# Nanobody mutations against a PhnB-like protein

A methionine on a beta strand offers its flexible, nonpolar side chain to the binder at this site. It belongs to the target, a PhnB-like domain-containing protein from Bacillales, whose strands and adjoining loops form the rest of the surface.

Target sequence: MGIQLNPYLMSTDAKGQANFYVEALGGEILTLKTYGETPGTPEAIKDKVMHLAVKVAGSNMLMMSDTLEQTPVNTSISLALTYDNEEEAKEIYAKLGEGGEFKHPFEKQVWGEYYGDLVDKYGVTWMVTAP

Starting nanobody: QWQLVESGGGLVQAGGSLRLSCTASGFSVSTSFMGWYRQTAGNEREWVAHIDPGGGTEYADSVKGRFTISRDNAKNTVYLQMNSLKPEDTAVYYCAAFQFPGTISYEYWGQGTPVTVSS

Here is the predicted structure of the unmutated complex.
């Protein structure tokens, strides 16, 4: 496999978050390992995700874990999605922002491209663009 | 080139305490999922305690309140403080580390340190 760079997200509901992204962006969960896959795991965490990898928006991969303690969301990083089609991008923008907060409305900018940004319901910031 | 080395096991009376150490080389404990497991003869290895990269911890019900997992990043070492030991805690204790680059998972295991708790 060639050189890869993949965001790794800490979540309080990694399985739900990954499924949300699959529904919004298309794709599939590639691997998922829970804490309960070893003997003796407490009932309260047996279903928590130790690691998952999810393919979304084509061949892009995100990785996630459920935190065993609360981790603050980092708003200094944004994930950028570039689409070839503004109608598809607008639909994606709306789906990702469901339950979250739309920041910059998705609309044509003075430089000619469509752009919008949002914070999703899991606290992740997305930028969506199209020609 | 990677290695986990456990130490601190031994013989102890019921009600006593031990502290196990697990020192890593070739990788950082601070960015790995670290855990302690234990195994008795004829049984599967069972989960004892975990610490995630963010410092979150969890314990098996049988040890909760008695055992504490902790990490010293400067020494690249994870500890298991075992208090109020019972004969049922007699086992070989293993340190484990887990890393997940992409879809591949790596797991590293030490050779184990025996703990015997006598009544």

Numbering is sequential along each chain and follows no antibody scheme. All structures and binding changes here are computed by a predictive model rather than measured.

The methionine is target M50. At the start, binder F33 in CDR1 rests against it and target S65, while binder F100 in CDR3 meets it along with target K33 and H51. The binder's framework residues Y37 and W47 lie against a target loop that includes T38.

## Trial 1: Y59W

Following Y59W, how does predicted binding compare with that of the starting design?

Result: It is comparable. In CDR2, tyrosine and tryptophan alike only graze target P42, so the larger ring appears to find nothing more to cover. The starting design is kept.

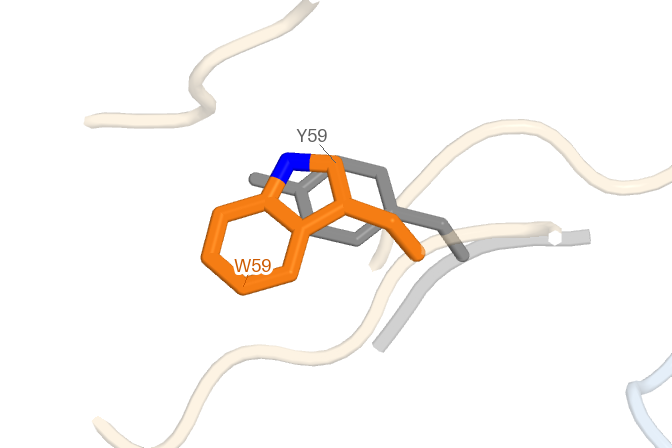
Y59W, with the old side chain gray and the new one orange; target residues, blue in other close-ups, are too distant to be drawn. These views use one predicted model apiece and draw its polar contacts as dashes; the discussion ignores those that don't recur across predictions.

## Trial 2: S105E

Is the S105E variant predicted to retain, exceed or fall short of the binding of the best design so far?

Result: Exceed it. The CDR3 serine has no steady partner, whereas the longer, negatively charged glutamate lies against target K33 and forms a salt bridge with it. Binder Y37 also gains a hydrogen bond to target T38, and binder F98 meets target M50. The charge pair plausibly helps settle the surrounding interface. S105E is carried forward.

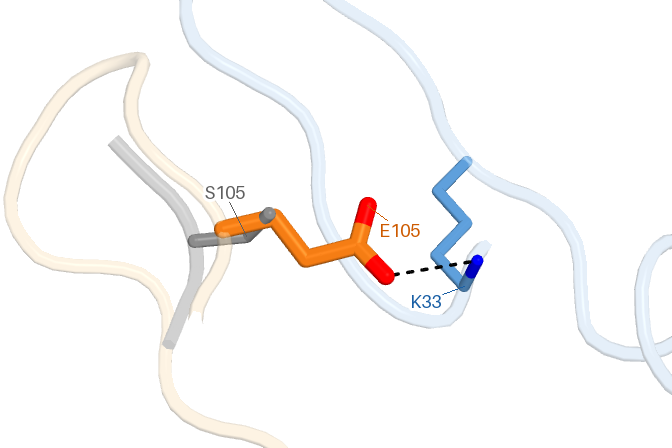
S105E beside target K33.

## Trial 3: F100Y

With F100Y, would you expect a stronger or weaker binder?

Result: Far weaker, by prediction. Phenylalanine sits against target K33, M50 and H51, but with tyrosine the model cannot place the binder reliably. The only addition is a hydroxyl, which suggests that this spot lacks the room or the polar partner it needs. F100 stays.

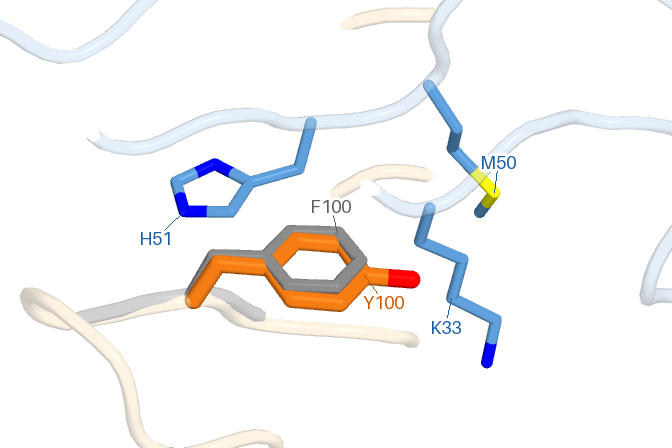
F100Y with target K33, M50 and H51.

## Trial 4: G56A+T103E

Which tag fits the prediction for G56A+T103E: better, worse or tie?

Result: Worse. In CDR2, alanine makes fuller contact with target L68 and E69 than glycine does. In CDR3, threonine touches target L30 and T31, while glutamate keeps only L30, and the backbone hydrogen bond from binder G102 to target H51 disappears. A charge beside leucine may unsettle the binder loop, but neither mutation is tested alone. Both are dropped.

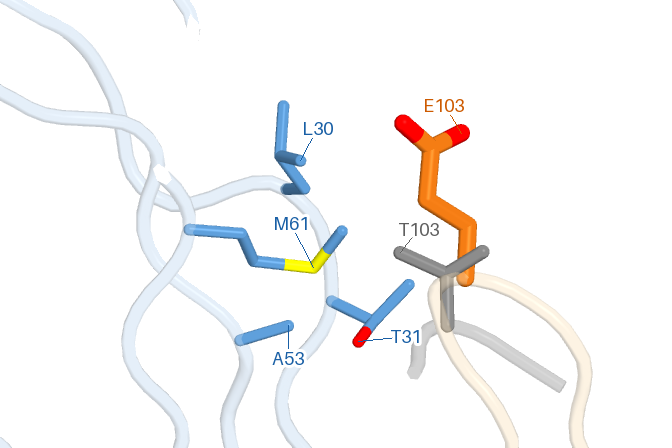
T103E with target L30, T31, A53 and M61.

## Trial 5: G102S

Relative to the best design so far, would G102S be expected to raise or lower binding?

Result: Neither; binding would likely stay about the same. Both residues make the CDR3 hydrogen bond to target H51. That bond uses the binder's backbone, which may be why a small side chain matters little. G102 stays.

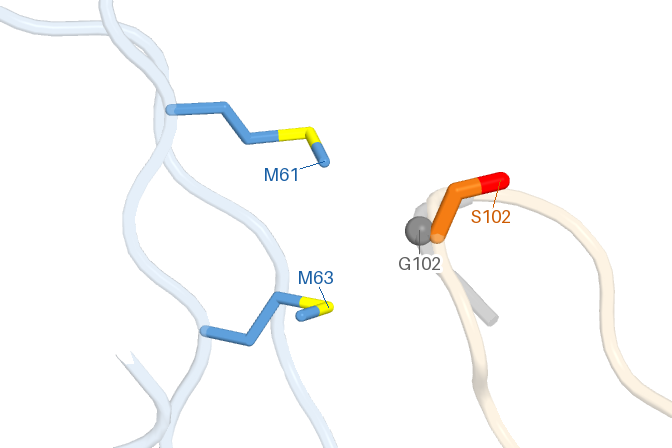
G102S near target M61 and M63.

## Trial 6: F33V+D52R

In the model, does F33V+D52R tighten or loosen the complex?

Result: It loosens it. Valine keeps target M50 but loses S65, which the longer phenylalanine reaches. In CDR2, arginine trades aspartate's hydrogen bond to the target L68 backbone for contact with target M10.

Binder E107 gains a salt bridge to target K33, but binder W47, E58 and G102 lose their respective links to target T41, I45 and H51. Such scattered changes suggest that the whole binder shifts. Neither mutation is kept.

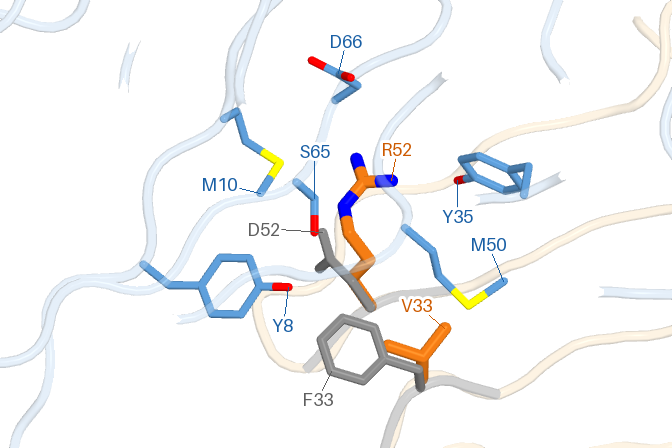
F33V+D52R, with the old binder laid onto the new pose, near target Y8, M10, M50 and S65.

## Trial 7: E105Q

After E105Q, how does modelled binding compare with the best design so far?

Result: It is worse. Glutamine still lies against target K33, but the salt bridge is gone, as is the hydrogen bond from binder Y37 to target T38. Because glutamine is nearly glutamate's shape without its charge, the charge is probably what counts. E105 stays.

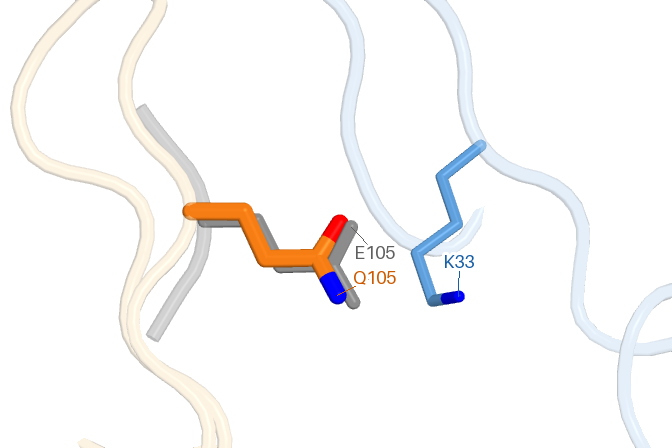
E105Q beside target K33.

## Trial 8: F100T+T103H

Does F100T+T103H retain, exceed or fall short of the predicted binding of the best design so far?

Result: It falls far short. No dependable complex emerges, so the new contacts are unknown. Threonine removes the ring that meets target K33, M50 and H51, while histidine adds bulk where binder T103 meets target L30 and T31. Either could be responsible, and both are discarded.

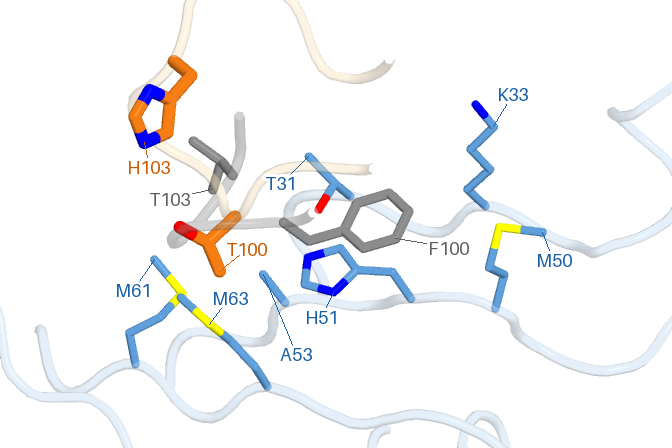
F100T+T103H with target T31, K33, M50 and H51.

## Trial 9: F33L

If F33L is made, is the predicted binder stronger or weaker?

Result: Much weaker. Phenylalanine spans target M50 and S65, while the leucine variant has no trustworthy placement. Leucine is also nonpolar, so the ring's reach or flat face may matter. The contacts do not explain why this fares worse than F33V+D52R. F33 stays.

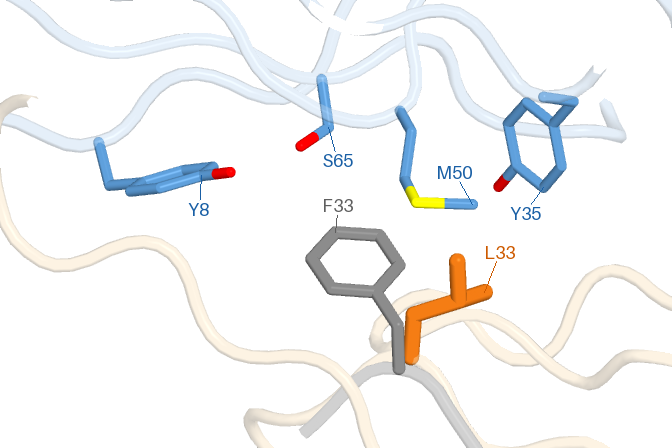
F33L with target Y8, Y35, M50 and S65.

## Trial 10: F98P+E105L

Would you tag the computed outcome of F98P+E105L as better, worse or tie?

Result: Worse, by a wide margin. The binder's position becomes uncertain. Proline removes the CDR3 ring that touches target T38 and M50 and constrains the backbone, while leucine cannot form a salt bridge with target K33. Both are plausible costs, and neither mutation is kept.

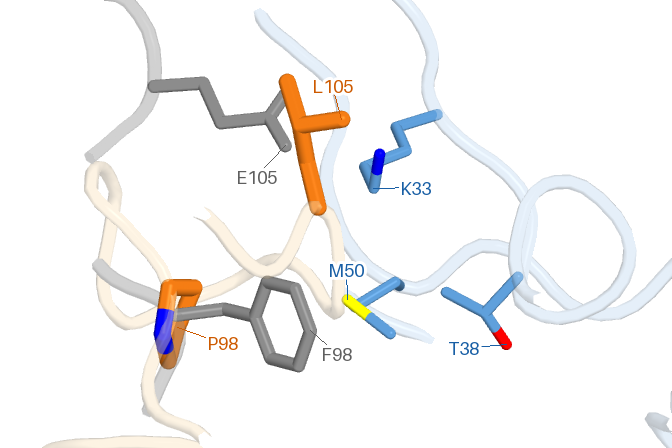
F98P+E105L laid onto the earlier design's pose, with target K33, T38 and M50.

## Trial 11: G56Y+E105D

Would G56Y+E105D be expected to raise or lower binding relative to the best design so far?

Result: Lower it sharply, most likely. The model finds no convincing arrangement. Tyrosine might crowd target L68 and E69, which glycine only brushes, and aspartate keeps its charge but may be too short to pair with target K33. The effects cannot be separated, and both mutations are dropped.

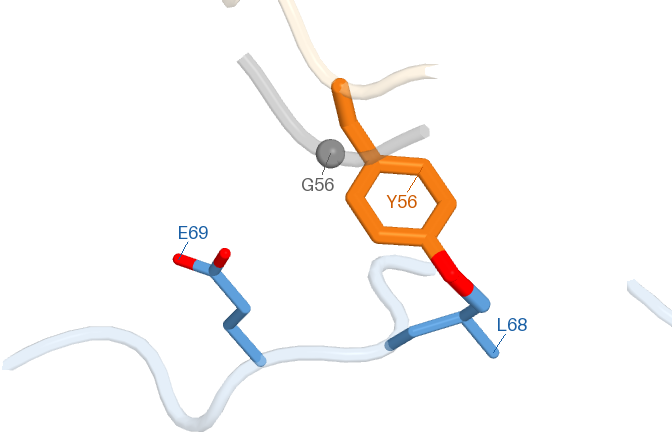
G56Y near target L68 and E69.

## Trial 12: F33M+F100R

Does F33M+F100R tighten or loosen the modelled complex?

Result: It loosens it greatly. The binder's rings against target M50 give way to flexible chains, and no reliable structure results. Arginine would also bring positive charge near target K33, a possible source of repulsion. Both phenylalanines stay.

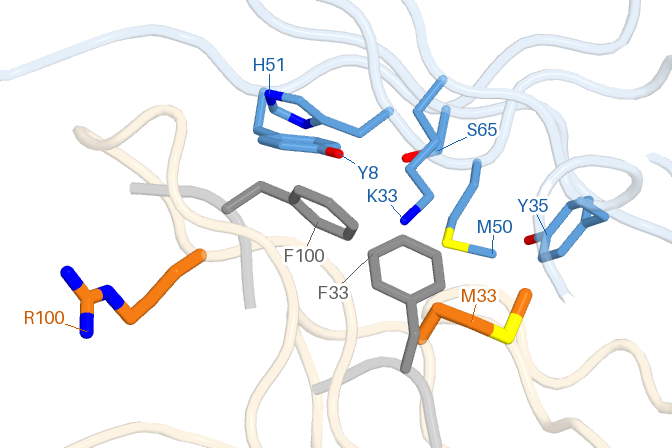
F33M+F100R with target K33, M50, H51 and S65.

## Trial 13: F33I+D52Q

Following F33I+D52Q, how does the binder compare with the best design so far?

Result: It is predicted to bind worse. Isoleucine holds target M50 but loses S65, and glutamine touches target M10 in place of aspartate's bond to the L68 backbone. Binder E107 again pairs with target K33, while binder W47 and G102 lose their links to target T41 and H51.

The resemblance to trial 6 suggests that arginine's charge was not the main problem there. The pair is discarded.

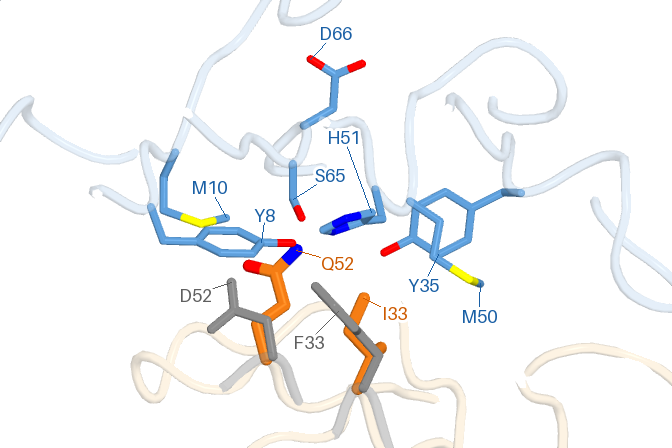
F33I+D52Q, with the old binder laid onto the new pose, near target Y8, M10, M50 and S65.

## Trial 14: E58A+F98Y

Should E58A+F98Y retain, exceed or fall short of the binding of the best design so far?

Result: Exceed it, in the prediction. In CDR2, alanine keeps glutamate's contact with target L68 but not I45. Tyrosine preserves phenylalanine's contacts with target T38 and M50 and adds K33. Binder W47 gains a hydrogen bond to target T38 and contact with P39, and binder T57 gains a hydrogen bond to target E69.

Removing a charge from nonpolar neighbours may help, as may extending the ring toward the lysine, but neither is isolated. Both are carried forward.

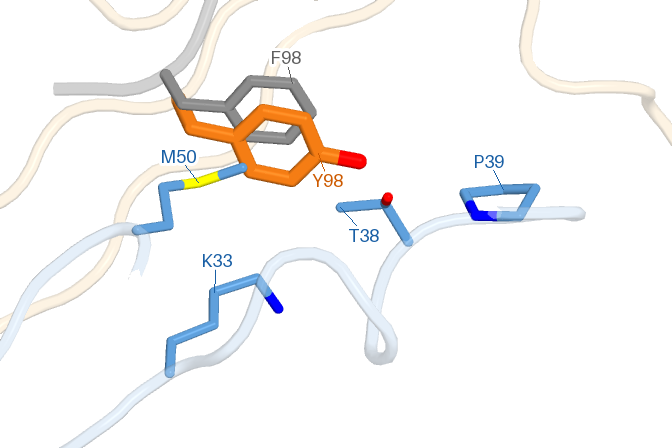
F98Y with target K33, T38, P39 and M50.

## Trial 15: P53L

With P53L, would you call the modelled binder stronger or weaker?

Result: Stronger. The CDR2 proline makes no lasting contact, whereas leucine reaches target Y8, whose aromatic ring suits a nonpolar partner. Neighbouring binder D52 also settles against target L68. The gain may come from the added packing, a freer backbone or both. P53L is kept.

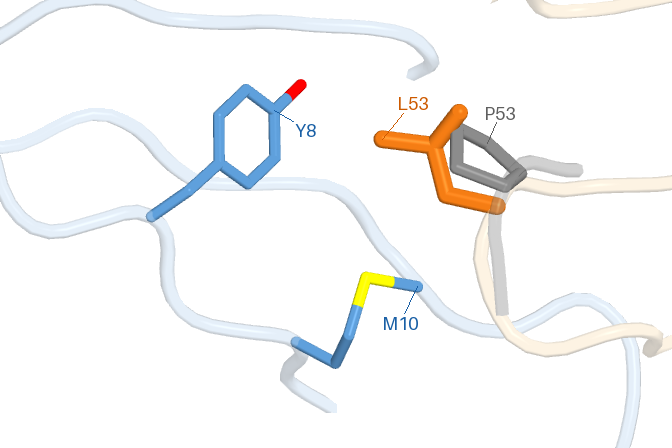
P53L with target Y8 and M10.

## P53L+E58A+F98Y+S105E

The best design overall carries these four mutations. It is predicted to bind far better than the start, with moderate confidence in the modelled interface.

Final sequence: QWQLVESGGGLVQAGGSLRLSCTASGFSVSTSFMGWYRQTAGNEREWVAHIDLGGGTAYADSVKGRFTISRDNAKNTVYLQMNSLKPEDTAVYYCAAYQFPGTIEYEYWGQGTPVTVSS

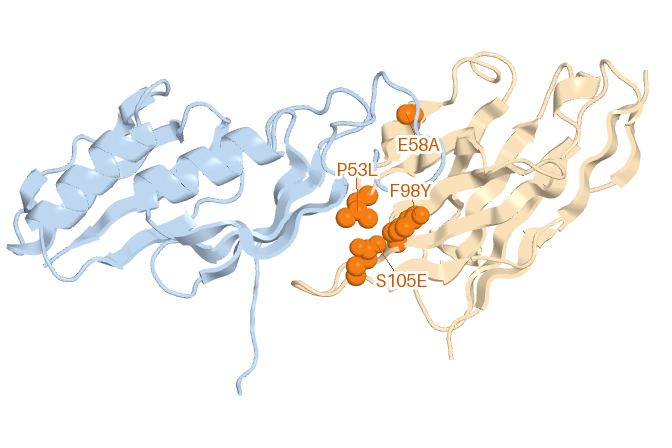
The whole final complex, with the target pale blue, the binder pale orange and side chains that differ from the start as orange spheres.

## What this target wants

The predictions favor aromatic rings around target M50: phenylalanine at binder positions 33 and 100, and tyrosine at 98, tested only together with alanine at 58. They also favor glutamate at binder 105 to pair with target K33, and leucine at binder 53 to cover target Y8.

The favored design keeps the hydrogen bonds from binder D52 to the target L68 backbone and from the backbone of binder 102, glycine or serine, to target H51. Binder T103 rests on target L30 and T31. Binder Y37 and W47, never varied, hold the target loop around T38 and P39.

The predictions disfavor even the conservative mutations F33L, F100Y and E105Q. Replacements of binder D52, G56 or T103, proline at 98, and leucine or aspartate at 105 also fare poorly, but they appear only in pairs, so their individual costs remain uncertain.